Designing a minibinder for a Lachnospiraceae AraC family transcriptional regulator

This site on an AraC family transcriptional regulator from Lachnospiraceae mixes two kinds of chemistry. Its helices display aromatic and other nonpolar side chains beside acidic ones, while its loops expose backbone groups that hydrogen-bond to water. A binder has to cover the greasy parts without leaving the polar ones buried and unpartnered.

The target sequence, which may be a single domain of the protein: MPDLTKHNIPVAVINIIEWIRLYYNQPLTVQELAEMFGYNPTYLSSLFKKYTGYPLINYINRTRIAISKNLLINDITLKVRTIGKLCGFQDEKLFMKVFKKIEGITPTQYRDTFSHKHMNR

The starting design, a 66-residue minibinder: EVKNMSRRELRRLIFRLNGAAFALAAAAMLSEEERNPPGYRGFSEKEIRARERAGRRAMRLLRLLD

In silico complex, binder last:
């Protein structure tokens, strides 16, 4: 999540972040968000990167991964592929790839490492 | 027509209609300087009215899920 206290972040970026937080599990594309908010897609992605540090598509994916981490450790009965779907990933392979890219380990490894620590607390 | 929609189809329609209305409300919050960049097109008068109607329709359709 970006640090919204860091700069005078444009209202547009704040509103789109809010939309992503509410609807991360829906189909979200850069093209559709740009059309929805009245922007050129390339401009919007660049604006988002300038103020959040991430291109818009990467921000969406990071939001989804942050949610999945909570599900992995708090709902140990949920299957990994179900968690990916609940977070808005189109398929399990994409979820696994994006998760490992961001976290450095697989969702299963994450669960095994942090569920035991969570449960022991 | 609406009465023939599945709940999933209805939720997706509501999502799109809410998006149109949300983005219009967000545009109203922009400063004058934020409305001038070359990458911002904004909305025509026709689009504004369509998005207002979308918001009202989304609220009506939401009752069908409750």
């Amino acid at each position: 999540m970006p640090d919204l206290t860091k700069h005078n972040i444009p209202v547009a970026v704040i509103n789109i972040i809010e939309w992503i937080r509410l609807y991360y599990n829906q189909p979200l594309t850069v093209q559709e968000l740009a059309e929805m908010f009245g922007y050129n897609p390339t401009y919007l992605s660049s604006l988002f990167k300038k103020y959040t540090g991430y291109p818009l598509i990467n921000y969406i994916n990071r939001t989804r991964i942050a949610i999945s981490k909570n599900l992995l450790i708090n709902d140990i009965t949920l299957k990994v592929r179900t968690i990916g779907k609940l977070c808005g990933f189109q398929d399990e392979k994409l979820f696994m790839k994006v998760f490992k890219k961001i976290e450095g380990i697989t969702p299963t490894q994450y669960r095994d490492t942090f569920s035991h620590k969570h449960m022991n607390r | 027509e609406v009465k023939n929609m599945s709940r999933r189809e209805l939720r997706r329609l509501i999502f799109r209609l809410n998006g149109a209305a949300f983005a219009l409300a967000a545009a109203a919050m922009l400063s004058e300087e934020e409305r001038n960049p070359p990458g911002y097109r904004g909305f025509s008068e026709k689009e504004i009215r369509a998005r207002e109607r979308a918001g009202r329709r989304a609220m009506r359709l939401l009752r069908l899920l409750d």

All structures and binding effects here are predicted by computation, not measured in a laboratory.

At the start, the binder's first helix lies across target N15, W19, Y23 and F37, and the loop after its second helix runs along target G38 to N40. Each step mutates the working design, meaning the best binder so far.

Step 1, F22M/A23V/G39V/G42T, is computed to be strongly unfavorable. In the working design, F22 and A23 of the first helix cover target W19, M36 and F37, while loop residues G39 and G42 make backbone hydrogen bonds to target N40 and G38, respectively. The variant cannot be placed reliably on the target. Branched side chains may fit poorly where alanine and glycine sit, but no single mutation can be blamed.

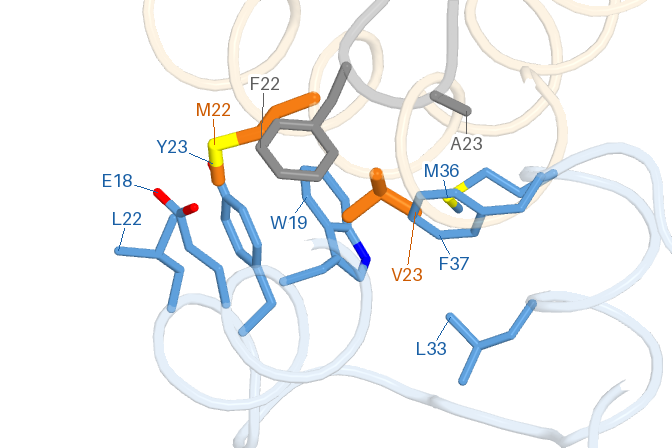
F22M and A23V overlaid on the earlier pose near target W19, M36 and F37, with old side chains gray, new ones orange and target residues blue. Only one of the repeated predictions is pictured each time, with dashes for its possible hydrogen bonds; the description keeps to bonds found in a majority of the models.

Step 2 makes F22R/E34P/G42N/F43W, and computed binding drops sharply. Beforehand, E34 in the binder's second helix hydrogen-bonds to the backbone of target V11, and F43 in its loop rests on target F37 and G38. No dependable complex emerges afterward. Proline cannot supply the glutamate's bond, and arginine would put a charge against aromatic rings, though these possible causes are not separated.

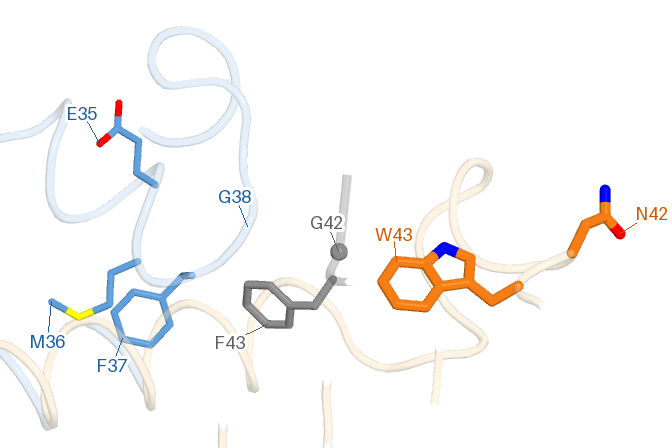
F43W and G42N overlaid on the earlier pose beside target M36, F37 and G38.

With R41K in step 3, computed binding goes down. The lysine keeps this loop position's backbone hydrogen bond to target G38 and also packs against that residue, while binder E34 gains contact with target P10. The charge is unchanged, and the contacts do not explain the loss.

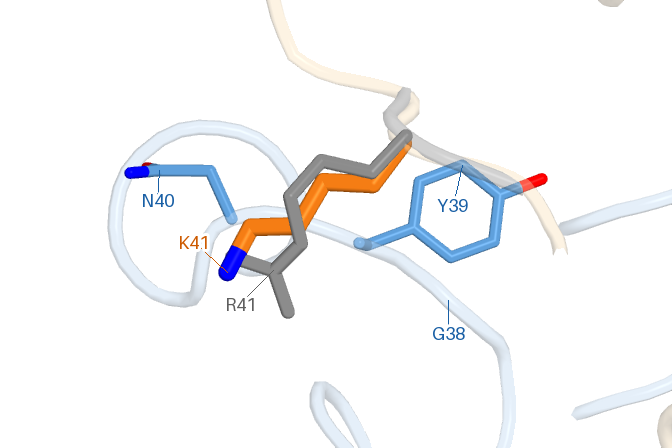
R41K beside target G38, Y39 and N40.

Step 4, P37A, is computed to be favorable. The binder's loop proline lies against target Y43, whereas alanine only grazes it. Since contact shrinks, the gain may come from freeing the backbone of proline's ring constraint. A37 enters the working design.

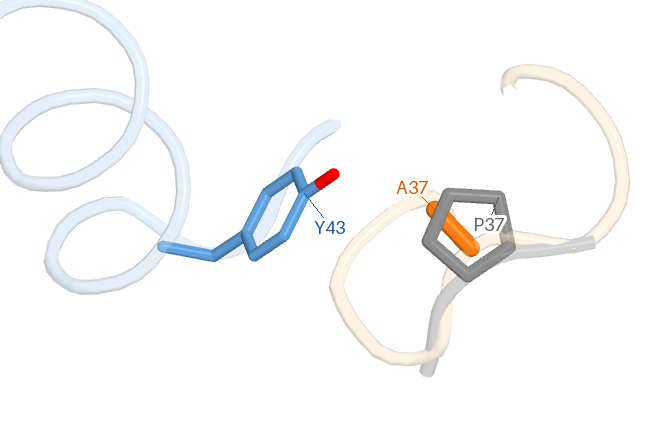
P37A next to target Y43.

Step 5 introduces Y40M, and computed binding falls a long way. The binder's loop tyrosine covers target G38 and Y39, but methionine reaches only the latter. Farther off, binder F22 loses target N15 and binder M29 loses target V11. The flat ring may therefore help seat the whole binder in a way that a flexible chain cannot.

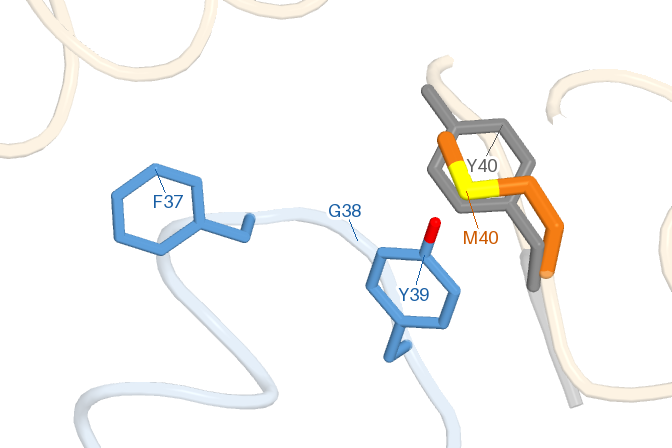
Y40M with target F37, G38 and Y39.

In step 6, A37W sends computed binding up. Where alanine hardly reaches target Y43, tryptophan spreads over target P10, A12, Y43 and L47, and binder P38 now meets that tyrosine too. The broad indole probably buries a nonpolar patch that both alanine and proline leave largely open. W37 is carried forward.

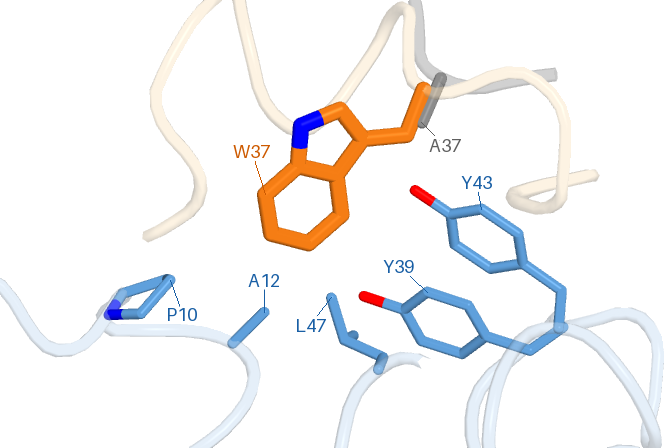
A37W among target P10, A12, Y43 and L47.

Step 7, R51Y, is computed to be very unfavorable. From the binder's third helix, arginine hydrogen-bonds to the backbone of target E35 and M36. Tyrosine loses those bonds and merely brushes target E35. A long, positive hydrogen-bond donor seems better suited to the carbonyls exposed near the end of this target helix.

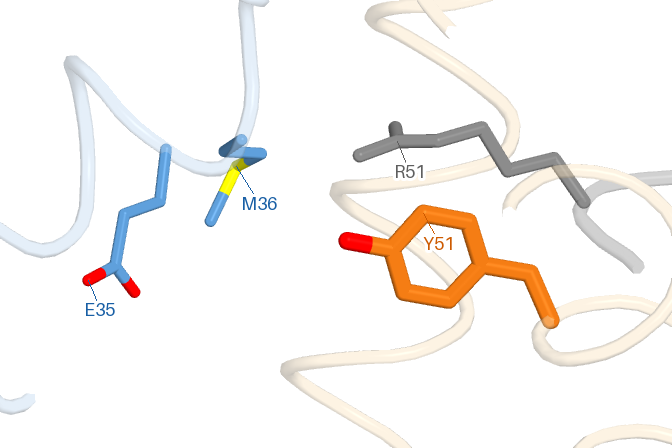
R51Y beside target E35 and M36.

Step 8 tries A23M, and computed binding goes down steeply. Methionine keeps alanine's contacts with target M36 and F37 and adds target W19, while binder A26 gains a backbone hydrogen bond to target N15. However, binder R51 loses its bond to target E35. Extra bulk under the first helix plausibly shifts the binder, so the added contacts need not mean a better fit.

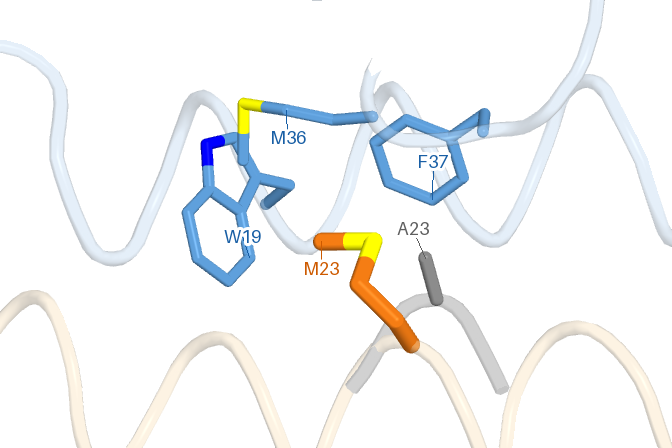
A23M against target W19, M36 and F37.

The combination A26F/E34W/G39R/Y40M in step 9 is computed to be highly unfavorable. In the working design, A26 sits close against target N15 and F37, and E34 bonds to the backbone of target V11 and A12. The variant has no trustworthy bound arrangement. Y40M is already costly alone, and the larger side chains at the other positions may add crowding.

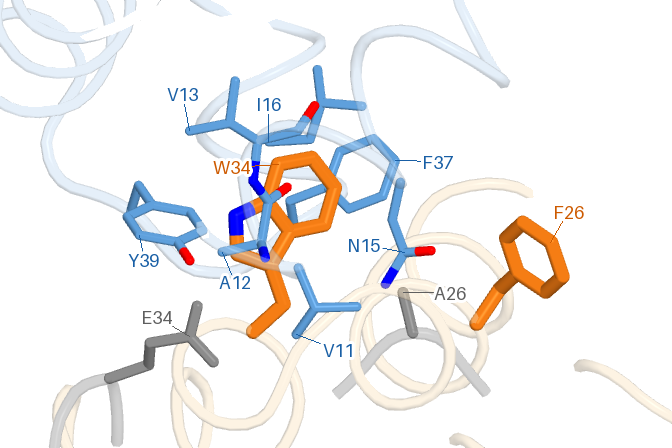
E34W and A26F overlaid on the earlier pose near target V11, A12, N15 and F37.

Step 10, G39Y, lowers computed binding greatly. The binder's glycine pairs backbone to backbone with target N40, and with tyrosine there the prediction settles on no convincing complex. This close approach probably needs glycine's small size or conformational freedom, which also fits the variants carrying valine and arginine here.

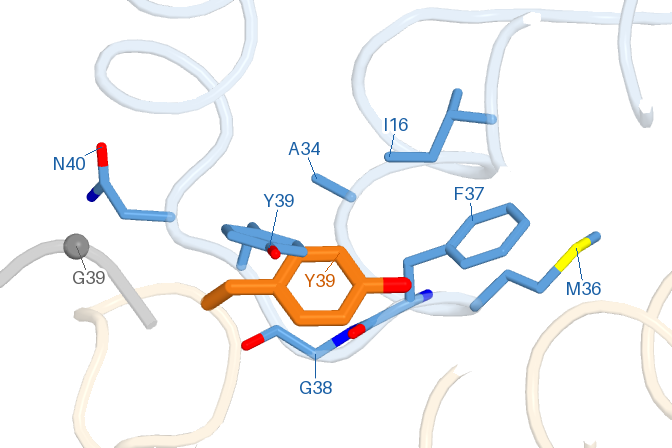
Binder G39Y overlaid on the earlier pose beside target G38, Y39 and N40.

For F15M in step 11, the computed effect is strongly unfavorable. Phenylalanine on the first helix contacts target W19, Y23 and Q26. Methionine keeps the latter two but parts from the tryptophan, and losing that nonpolar packing is a likely cause.

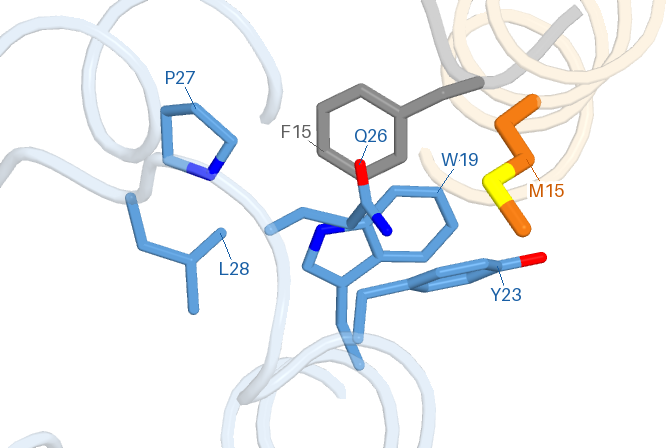
F15M near target W19, Y23 and Q26.

Step 12 makes R12Y/F15M/N18K/S31T, and computed binding goes up. On the first helix, R12 has no lasting target contact, whereas Y12 lies on target P27 and hydrogen-bonds to target E32. Binder N18 only skims target W19 and Y23, but K18 hydrogen-bonds to that tyrosine. Binder M15 this time reaches target W19 as well as Y23 and Q26. Loop position 31 has no stable contact as serine or threonine.

Elsewhere, binder A26 loses target F37, and binder E34 loses its bond to target A12. The new contacts may outweigh these losses and help seat a methionine that is costly on its own, but no mutation can be credited individually. All four join the working design.

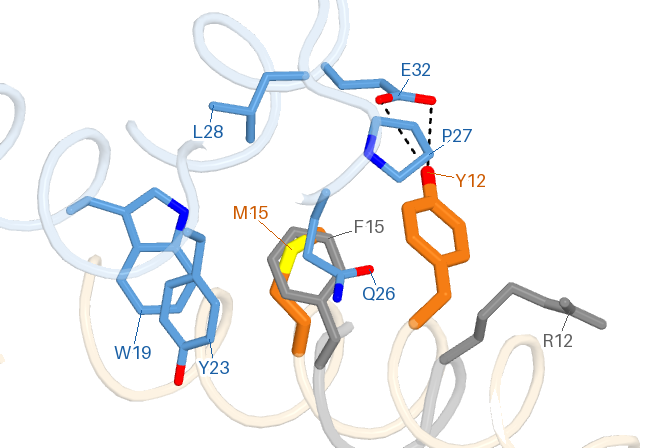
F15M and R12Y with target W19, Y23, Q26, P27 and E32.

Step 13, Y12R/M15Y/A23G/G42P, is computed to be unfavorable. Binder Y15 keeps the methionine's packing and adds a hydrogen bond to target W19, while binder A26 and E34 gain packing on target F37 and V11, respectively. Against that, binder R12 gives up target P27 and E32, and binder G23 scarcely meets target M36 and F37. Binder P42, which has no backbone NH, loses the bond to target G38. Binder K18 also loses its bond to target Y23, and binder R41 its packing on target G38. The losses apparently dominate, though their shares are unknown.

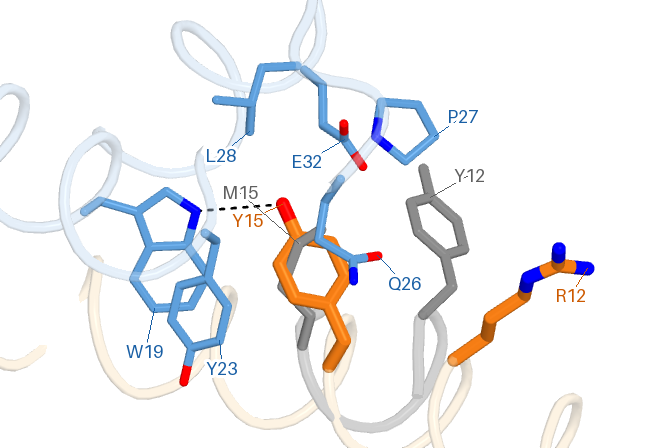
M15Y and Y12R with target W19, Y23, P27 and E32.

With R41L in step 14, computed binding plunges. Arginine packs against target G38 and bonds to its backbone, while the leucine variant cannot be positioned with confidence. Leucine could in principle make the same backbone bond, so the side chain seems to matter. Together with the milder loss for lysine, this suggests roles for both positive charge and the guanidinium group itself.

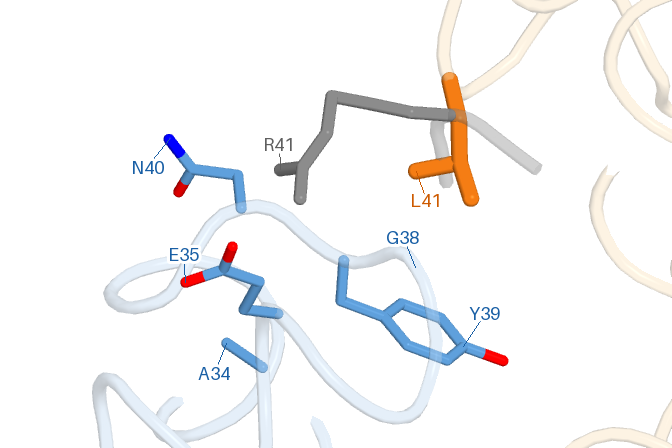
R41L overlaid on the earlier pose near target E35, G38 and N40.

Step 15, A23T/L30F/E34L/R41E, is computed to be heavily unfavorable. It enlarges binder A23 over target M36 and F37 and binder L30 over target A12. It also removes the carboxylate that bonds to target V11 and reverses the charge beside target G38. No reliable complex is predicted, and any of these mutations could contribute.

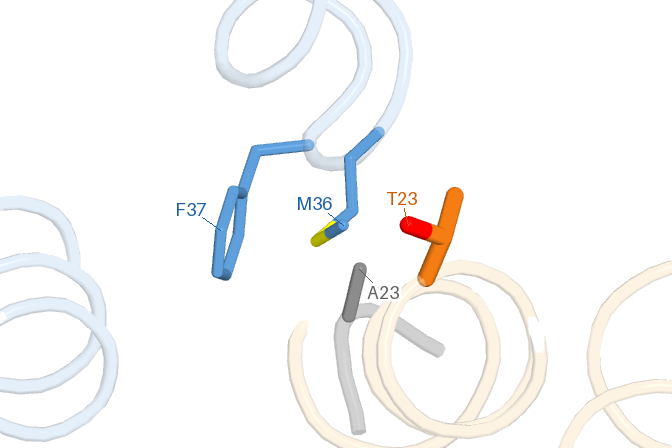
A23T overlaid on the earlier pose against target M36 and F37.

In step 16, E34F takes computed binding far down. Glutamate rests on target P10 and hydrogen-bonds to the backbone of target V11, whereas the phenylalanine variant has no well-defined placement. The target backbone here probably needs an acceptor, which proline, tryptophan and leucine side chains also fail to offer.

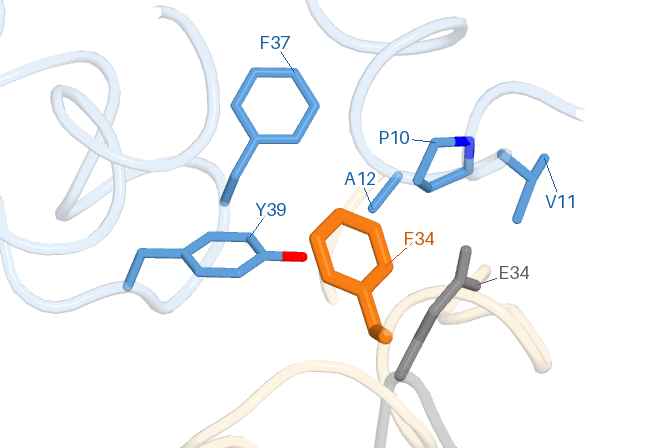
E34F overlaid on the earlier pose beside target P10, V11 and A12.

The best design is the one from step 12. It carries R12Y/F15M/N18K/S31T/P37W relative to the start, and its computed binding is much stronger, with a confidently predicted interface.

Its sequence: EVKNMSRRELRYLIMRLKGAAFALAAAAMLTEEERNWPGYRGFSEKEIRARERAGRRAMRLLRLLD

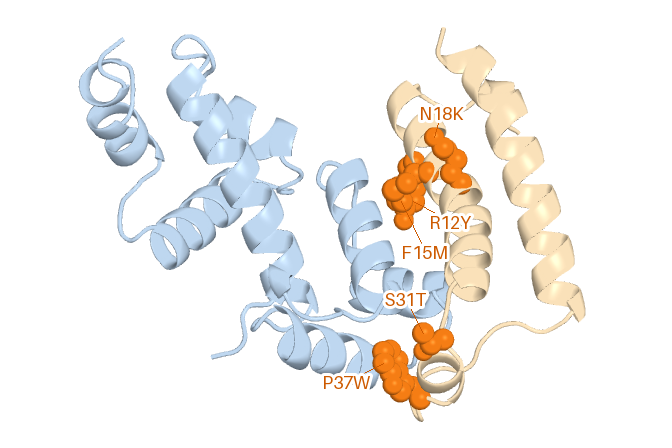
The whole final complex, with the target pale blue, the binder pale orange and side chains that differ from the start as orange spheres.

The predictions favor a binder that pairs its loop backbone with target G38 and N40 and covers the nonpolar surface nearby. In that loop they favor tryptophan at 37, the clearest added packing from a single mutation, along with glycine at 39, an aromatic tyrosine at 40 and arginine at 41. Binder G42 and F43 also carry contacts, though they are changed only in combinations. Exposed target backbone is best met by polar side chains, with an acceptor at binder E34 and a positive donor at binder R51.

On the binder's first helix, the favored pattern keeps F22 beside small alanines at 23 and 26, with a nonpolar residue at 15 that reaches target W19. Binder Y12, M15 and K18 are supported only as a group, together with T31. The predictions argue against bulk at binder positions 23 and 39, against aromatic replacements for E34 or R51, and against assuming that even a conservative replacement for R41 is harmless.